Scientist: What stands out on this target is a tryptophan exposed beside two consecutive prolines, with several arginines close by. What are we looking at?

Colleague: The target is a DNA-binding transcriptional regulator of the MarR family from Hyphomicrobiales, and the sequence may be only one domain of it. The binder is a nanobody of 112 residues.

Target sequence: MTSTPDDAAVSAWVALARAYRLAFATFEARLKAENLPPMAWYDALWELEKAGEAGLRPFELEQAMLFEQYNLSRLVERLARAGLVERCPCPEDRRGQVLSITAEGKATRARMWRVYGAALAETIGGRLDDGELRLLADLLRKLG

Starting nanobody: EVQLVESGGGLVQAGGSLRLSCVASGIILSDNAMAWYRQPPGNERDWVATILDEYTLYADSVKGRFTVSRDNAKNTLYLQMNSLEPEDTATYYCWDTENKIWGQGTLVTVSS

In silico complex, binder last:
Amino acid sequence: MTSTPDDAAVSAWVALARAYRLAFATFEARLKAENLPPMAWYDALWELEKAGEAGLRPFELEQAMLFEQYNLSRLVERLARAGLVERCPCPEDRRGQVLSITAEGKATRARMWRVYGAALAETIGGRLDDGELRLLADLLRKLG
Amino acid sequence: EVQLVESGGGLVQAGGSLRLSCVASGIILSDNAMAWYRQPPGNERDWVATILDEYTLYADSVKGRFTVSRDNAKNTLYLQMNSLEPEDTATYYCWDTENKIWGQGTLVTVSS
């Protein structure tokens, strides 16, 4: 006897995967059209902004980010080169670093949000009414 | 040895345009993240724009009015400033984010 997933479970999974892929691609395209950095930069900057002056160590940043990163070290390097993130020595580990957002980083995150947020409102927000959006969010929270 | 020299500043009427240039020597400008800052009279330097690779980043106060660009053949960074307002009056500085080098500055005065 084998356990076979319900047709509804398979259908829900495929719909979720497709919706995520389409929405994410739209957000990236809108940022690119404005010569803004990709979504991964927004993700990192937002997490560092929430952490405030305390900052985050690279491992903590990786765990907090919404989107998986192939190479977090490269992302951090680019953010630091752009002046959006500072690296400071970690007090407890001389070989480690604490990452914090700069004023330029906060301004860039806010600018990126206006583009990304508008795209979100036009895609997901424009295709479902408020009741459907609340229900969708509630249902997805049961999965993770 | 690494030097950044700004030019193109001057007096302009509100609504007008200027293009600032920053000529670099001692570095290959396209290899570095480059930025523009400005210092209004009696105030601290404020970030204006950064260019890194294909990305261009701007402060909210200049959104849609200013454009940062570069010409790699001339090793020159540009700031195109349109729809200038009196609040844009400042000394504008070129900044090499990686070498931490400032240019000498060029004064922009916008009259009402």

Scientist: How do the two fit together at the start?

Colleague: Residues are numbered sequentially along each chain, so the nanobody numbers are not from an antibody scheme. The tryptophan is the target's Trp41. The binder's Tyr55, in CDR2, packs on it and on the target's Leu36, Pro37 and Pro38. Nearby, the binder's Asp53 forms a salt bridge with the target's Arg78, and Glu98 in CDR3 does the same with Arg81. Every structure and outcome here is computed by a prediction model, not measured, and real binding may differ.

Scientist: Start with CDR2, then. What does aspartate 53 to glutamate do?

Colleague: Predicted binding is stronger, so this mutant becomes the reference. Glu53 keeps the salt bridge with the target's Arg78, and the binder's Tyr55 gains a hydrogen bond to the same arginine. Both acids carry the negative charge that suits Arg78; the longer side chain may simply fit better here.

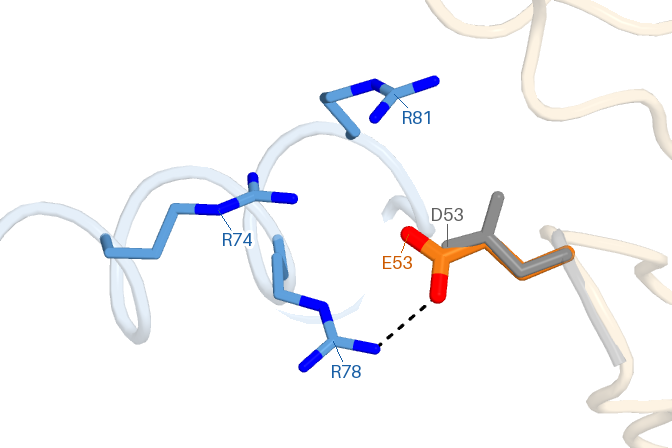
Aspartate 53 to glutamate, with the old side chain in gray, the new one in orange and the target's Arg74, Arg78 and Arg81 in blue. Dashes in these pictures mark polar contacts in a single prediction; the text goes by what most predictions agree on, which may be fewer bonds.

Scientist: Next is a double mutant in the same loop: glutamate 54 to leucine with leucine 57 to methionine. What do these positions do in the reference?

Colleague: The double mutant is expected to be a much weaker binder, and the reference stays. Glu54 makes only slight contact with the target's Asn35, while Leu57 packs on Pro37, Leu84 and Thr108. With both mutations the model can't place the nanobody confidently, so there are no new contacts to read. Methionine is nonpolar like leucine, so the old contacts don't explain so large a loss, and nothing here separates the two mutations.

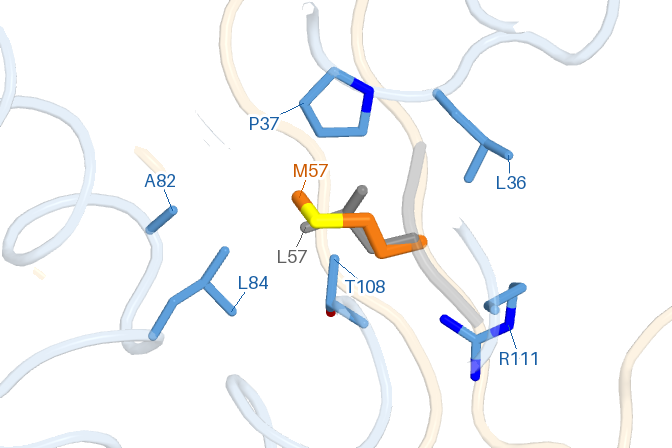
Leucine 57 to methionine, near the target's Leu36, Pro37, Ala82, Leu84, Thr108 and Arg111.

Scientist: What about leucine 52 to proline together with tyrosine 55 to glutamate?

Colleague: Predicted binding is much weaker, and the reference is unchanged. Leu52 packs on the target's Arg81 and Ala82. Tyr55 covers Leu36, Pro37, Pro38 and Trp41, and also bonds to Arg78. Once both are replaced, the predicted placement is lost. A likely contributor is that glutamate puts a charge, and no aromatic ring, against a largely nonpolar patch, though the proline could matter as much.

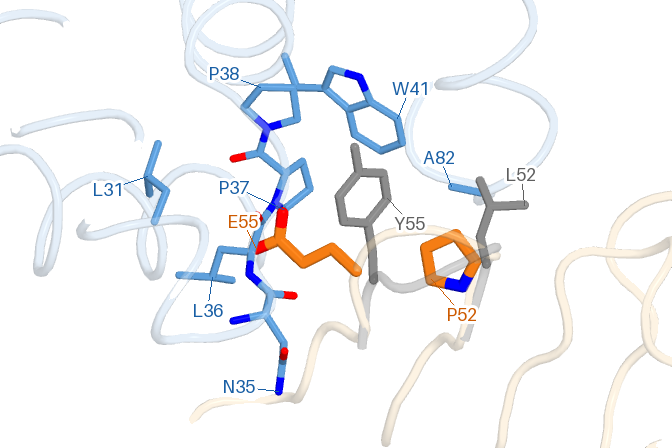
Tyrosine 55 to glutamate and leucine 52 to proline, laid onto the earlier pose, with the target's Leu31, Asn35, Leu36, Pro37, Pro38, Trp41 and Ala82.

Scientist: Position 55 comes up again, this time as tyrosine 55 to asparagine, paired with asparagine 32 to tyrosine in CDR1. How does that mutant do?

Colleague: It is expected to be a far weaker binder, so the reference holds. Asn32 sits lightly against the target's Arg81, whereas Tyr55 has the broad contact around Trp41. The model finds no reliable arrangement for the double mutant. Asparagine is small and polar, so it probably covers the nonpolar patch poorly, but the change at 32 came along with it and the blame can't be divided.

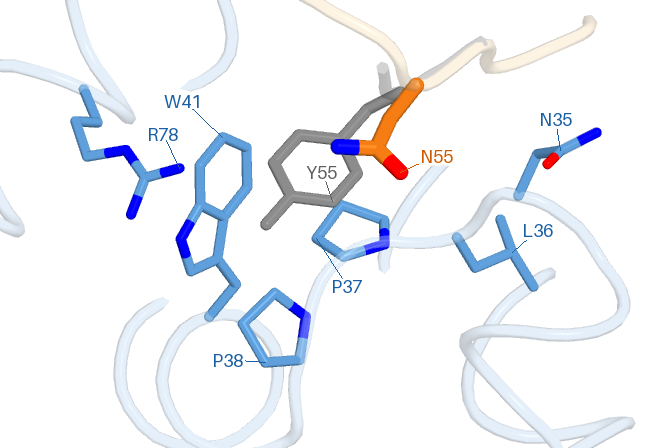
Tyrosine 55 to asparagine, laid onto the earlier pose, with the target's Asn35, Leu36, Pro37, Pro38, Trp41 and Arg78.

Scientist: Suppose Tyr55 is left alone, and asparagine 32 to tyrosine is joined by threonine 56 to glutamine?

Colleague: Again, predicted binding is much weaker, and the reference carries on. Thr56 holds the target's Asn35 through a hydrogen bond between the two backbones, and Asn32 still has only its light touch on Arg81. Neither contact survives in a pose the model trusts. Since the bond at 56 doesn't come from the side chain, the contacts give no clear reason for the loss, and the two mutations remain entangled.

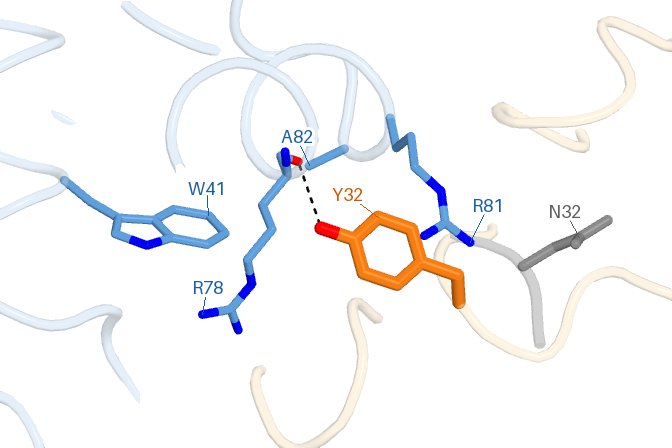
Asparagine 32 to tyrosine, near the target's Trp41, Arg78, Arg81 and Ala82.

Scientist: Let's move to CDR3 and a single mutation, glutamate 98 to valine. What is at stake there?

Colleague: This mutant is expected to be a weaker binder, and the reference stays in place. Glu98 packs on the target's Arg81 and forms a salt bridge with it. Valine has no charge to offer that arginine, which probably accounts for the drop. The model also loses its confident placement.

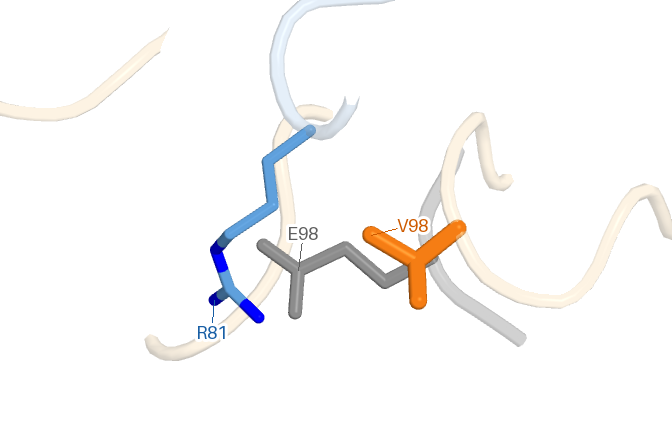
Glutamate 98 to valine, facing the target's Arg81.

Scientist: And its neighbour? Take threonine 97 to histidine, along with glutamate 54 to asparagine.

Colleague: Predicted binding is much weaker; the reference is kept. Thr97 lies close to the target's Ala80, Arg81, Ala82 and Gly83 without a firm contact to any of them, and Glu54 has just its slight contact with Asn35. Such thin contacts don't explain a large loss, and with no dependable pose for the mutant, neither mutation can be singled out.

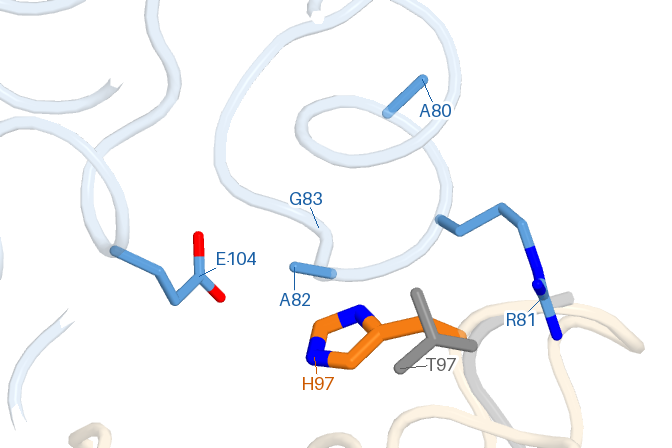
Threonine 97 to histidine, near the target's Ala80, Arg81, Ala82, Gly83 and Glu104.

Scientist: Back to position 98, alone again: glutamate 98 to glycine?

Colleague: The glycine mutant is expected to be a much weaker binder, a larger drop than with valine, so the reference is still the one with Glu98. The same salt bridge and packing on the target's Arg81 are at risk, and no confident pose replaces them. Like valine, glycine can't supply the charge, and it has no side chain to pack with either.

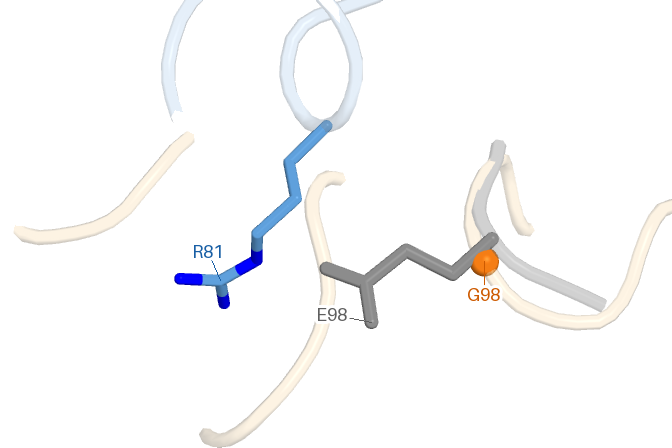
Glutamate 98 to glycine, laid onto the earlier pose, with the target's Arg81.

Scientist: Threonine 50 to isoleucine is another single mutation, at the start of CDR2. Does that residue even reach the target?

Colleague: Hardly, yet predicted binding is far weaker with isoleucine, and the reference doesn't change. Thr50 only grazes the target's Ala82. The mutant has no trustworthy pose, and such a small contact can't account for the size of the effect. Isoleucine is bulkier and less polar than threonine, which may be poorly tolerated here.

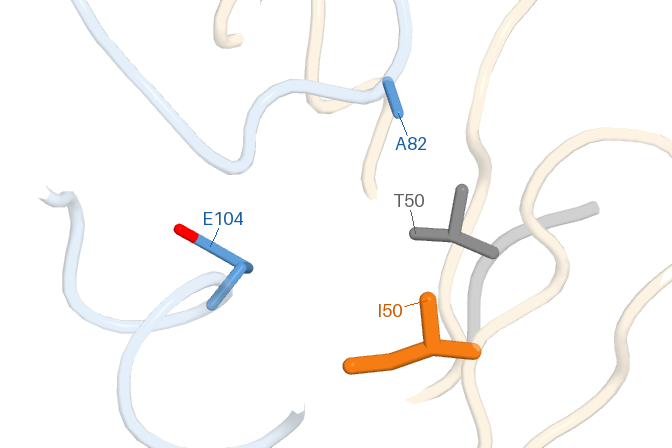
Threonine 50 to isoleucine, near the target's Ala82 and Glu104.

Scientist: Now a pair across two loops: alanine 33 to glycine in CDR1 and tyrosine 55 to tryptophan in CDR2.

Colleague: Predicted binding is much stronger, and this double mutant becomes the reference. Trp55 packs on the target's Pro37, Pro38, Trp41 and Arg78, giving up the tyrosine's hydrogen bond to Arg78. Gly33 keeps a light contact with Arg81. Elsewhere, the binder's Leu52 now packs on Arg78, and the Thr97 side chain bonds to the backbone of Arg81. The larger aromatic surface of tryptophan plausibly suits the prolines and Trp41, but the glycine may share the credit.

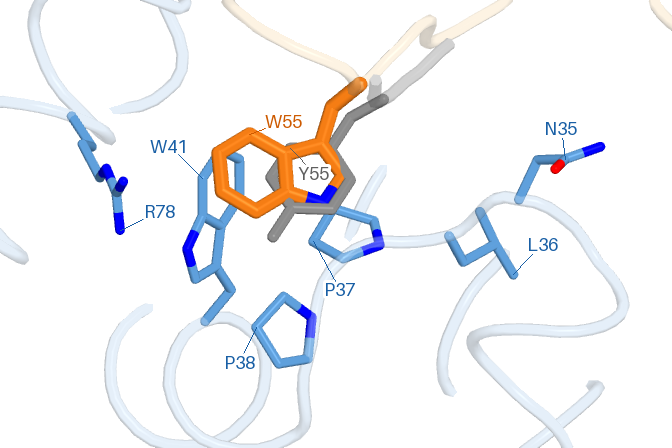
Tyrosine 55 to tryptophan, with the target's Asn35, Leu36, Pro37, Pro38, Trp41 and Arg78.

Scientist: With Gly33 and Trp55 in place, consider threonine 97 to asparagine with glutamate 98 to histidine. Doesn't that remove the salt bridge to Arg81?

Colleague: It does, and predicted binding is nonetheless stronger, so the reference now carries Asn97 and His98. The Asn97 side chain bonds to the backbone of the target's Ala82 and packs on Gly83 and Glu104. The His98 side chain bonds to the backbone of Ala80 and still packs on Arg81.

The nanobody also shifts. Asn32 gains a hydrogen bond to Arg81, Gly33 gains a backbone-to-backbone bond with it, and Trp47 packs on Arg111. In exchange, Asp31 loses its backbone bond to Arg81, and Tyr37 and Trp47 leave Glu104. Polar side chains able to bond to the target's backbone seem to make up for the lost charge, though the two mutations can't be told apart.

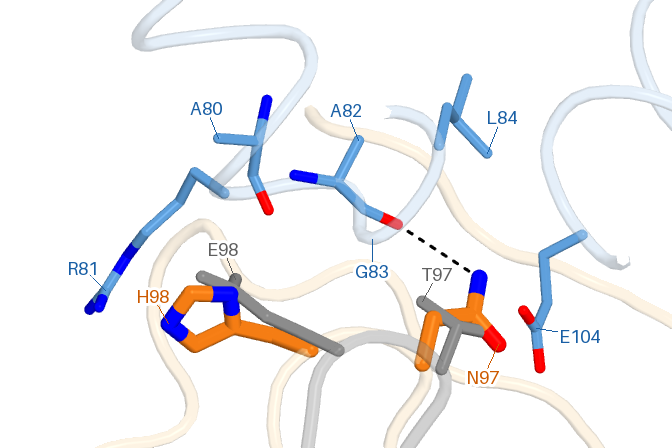
Threonine 97 to asparagine and glutamate 98 to histidine, the old binder laid onto the new pose, with the target's Ala80, Arg81, Ala82, Gly83, Leu84 and Glu104.

Scientist: In that background, how about asparagine 32 to tyrosine with glutamate 53 to tyrosine?

Colleague: The mutant is expected to be a weaker binder, and the reference remains. Tyr32 packs on the target's Arg81 in place of the hydrogen bond from Asn32. Tyr53 packs on Trp41 and Arg78, and its side chain bonds to Arg78's backbone, but the salt bridge from Glu53 is gone. Glu54 forms one with Arg78 instead, Trp55 adds packing on that arginine, and Leu52 loses Leu84. Giving up the negative charge at 53 may be part of the cost, even with Glu54 stepping in.

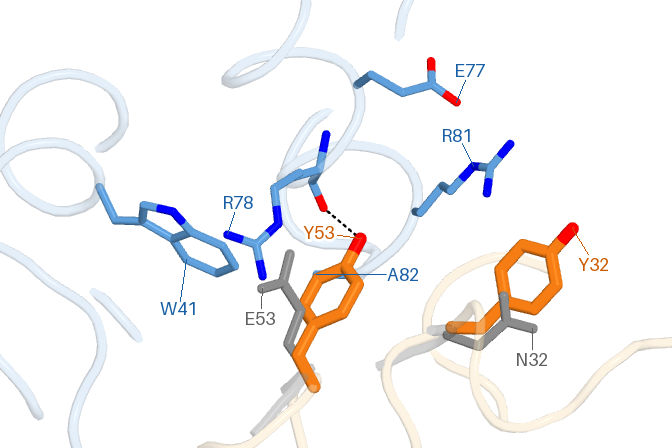
Glutamate 53 to tyrosine and asparagine 32 to tyrosine, with the target's Trp41, Glu77, Arg78, Arg81 and Ala82.

Scientist: Then tryptophan 55 to isoleucine, combined with histidine 98 to leucine?

Colleague: Predicted binding is much weaker, leaving the reference as it was. In the reference, Trp55 packs on the target's Asn35, Leu36, Pro37, Pro38 and Trp41, and its side chain bonds to the backbone of Leu36. Ile55 keeps only Trp41. Leu98 makes no lasting contact, where His98 held Ala80 and Arg81.

The pose moves too: the bonds from Asn32 and Gly33 to Arg81 disappear, as does Trp47's packing on Arg111, while Asp31, Tyr37 and Trp47 regain their earlier contacts. Both replacements are smaller or less polar than what they replace, which fits the lost contacts, but their shares are unknown.

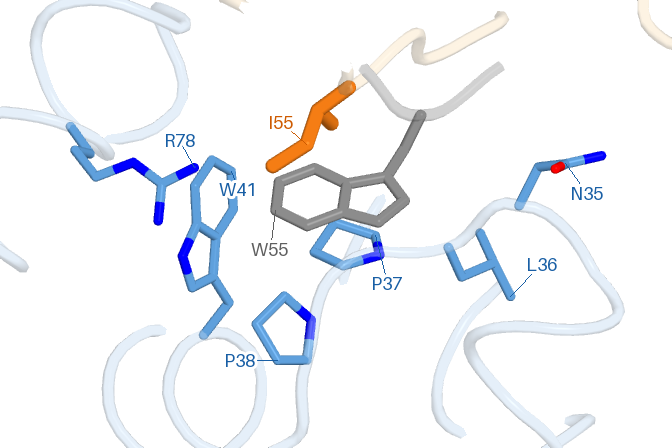
Tryptophan 55 to isoleucine, with the target's Asn35, Leu36, Pro37, Pro38, Trp41 and Arg78.

Scientist: Glycine 33 can be looked at by itself. What happens with glycine 33 to isoleucine?

Colleague: It is expected to be a far weaker binder, and the reference keeps its glycine. Gly33 forms the backbone-to-backbone hydrogen bond with the target's Arg81, and the mutant has no confident pose in which to keep it. Isoleucine's bulk probably has no room so close to the target.

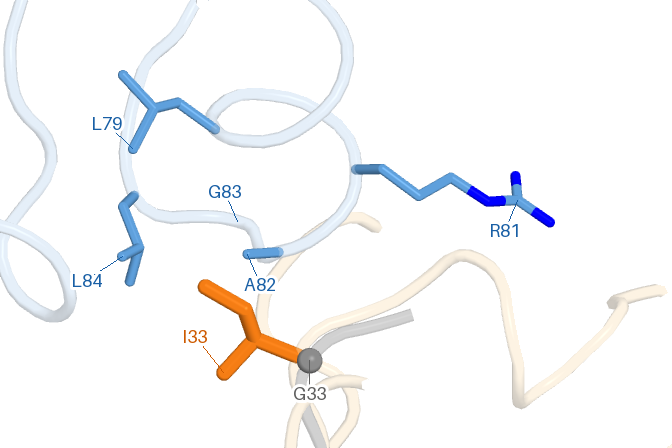
Glycine 33 to isoleucine, laid onto the earlier pose, with the target's Leu79, Arg81, Ala82, Gly83 and Leu84.

Scientist: What if the new side chain is an acid, facing an arginine? Glycine 33 to aspartate.

Colleague: Predicted binding is again much weaker, so the reference stands. The same backbone bond to Arg81 is at stake, and the model again fails to settle on a pose. A charge that should suit arginine doesn't rescue the mutant, so the added size is the likelier problem, as with isoleucine.

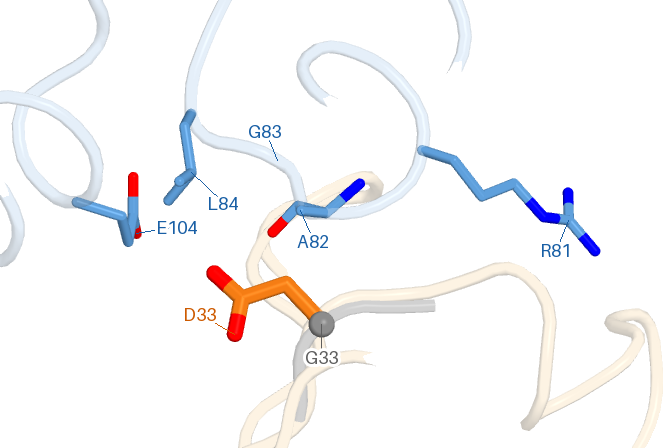
Glycine 33 to aspartate, laid onto the earlier pose, with the target's Arg81, Ala82, Gly83, Leu84 and Glu104.

Scientist: And leucine 52 to phenylalanine with glutamate 54 to leucine?

Colleague: This mutant is expected to be a weaker binder, and the reference is retained. Phe52 packs on the target's Pro37, Trp41, Ala82 and Leu84, where Leu52 packs on Leu84 alone. Leu54 touches Asn35 as slightly as Glu54 did. But Thr56 loses its backbone bond with Asn35, and Asn97 no longer packs on Gly83 and Glu104. The larger ring may gain its contacts at its neighbours' expense, although the change at 54 is mixed in.

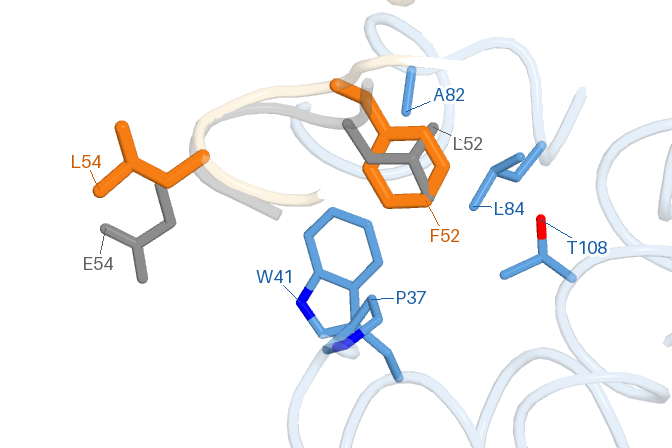
Leucine 52 to phenylalanine and glutamate 54 to leucine, with the target's Pro37, Trp41, Ala82, Leu84 and Thr108.

Scientist: So which design comes out best overall?

Colleague: The reference with Gly33, Glu53, Trp55, Asn97 and His98. It is predicted to bind far more strongly than the starting nanobody, and its modelled interface is confident.

Best design: EVQLVESGGGLVQAGGSLRLSCVASGIILSDNGMAWYRQPPGNERDWVATILEEWTLYADSVKGRFTVSRDNAKNTLYLQMNSLEPEDTATYYCWDNHNKIWGQGTLVTVSS

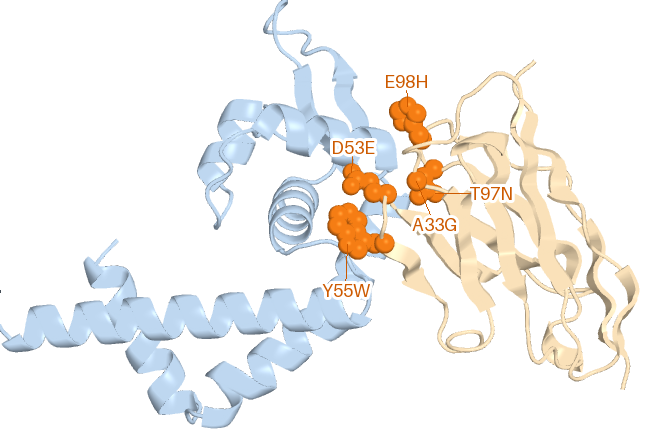
The whole final complex, with the target in pale blue, the binder in pale orange and the side chains that differ from the start as orange spheres.

Scientist: What does this target want from a binder, then?

Colleague: The predictions favor a large aromatic at binder position 55, against the target's Leu36, Pro37, Pro38 and Trp41. Tryptophan does best there, while glutamate, asparagine and isoleucine all sit in much weaker mutants, though always beside a second mutation. At 53 they favor an acid for Arg78, with glutamate ahead of aspartate.

Position 33 should stay very small: isoleucine and aspartate each fail alone, so the backbone can stay close to Arg81. At 98, glutamate beats valine and glycine, and histidine works alongside Asn97, so a polar side chain that can engage Arg81 or the nearby backbone looks right. Asparagine at 97 looks useful, but only as part of that pair.

Around these, the final model has Asp60 paired with the target's Arg114, Lys63 with Glu34, and Lys100 with Glu86 and Glu104. Those charges are worth keeping, though no mutation tests them.

As for what to avoid, isoleucine at 50 is costly by itself. Tyrosine at 32, replacements for Glu54, and proline or phenylalanine at 52 appear only in weaker mutants, always in company, so the caution there is more tentative.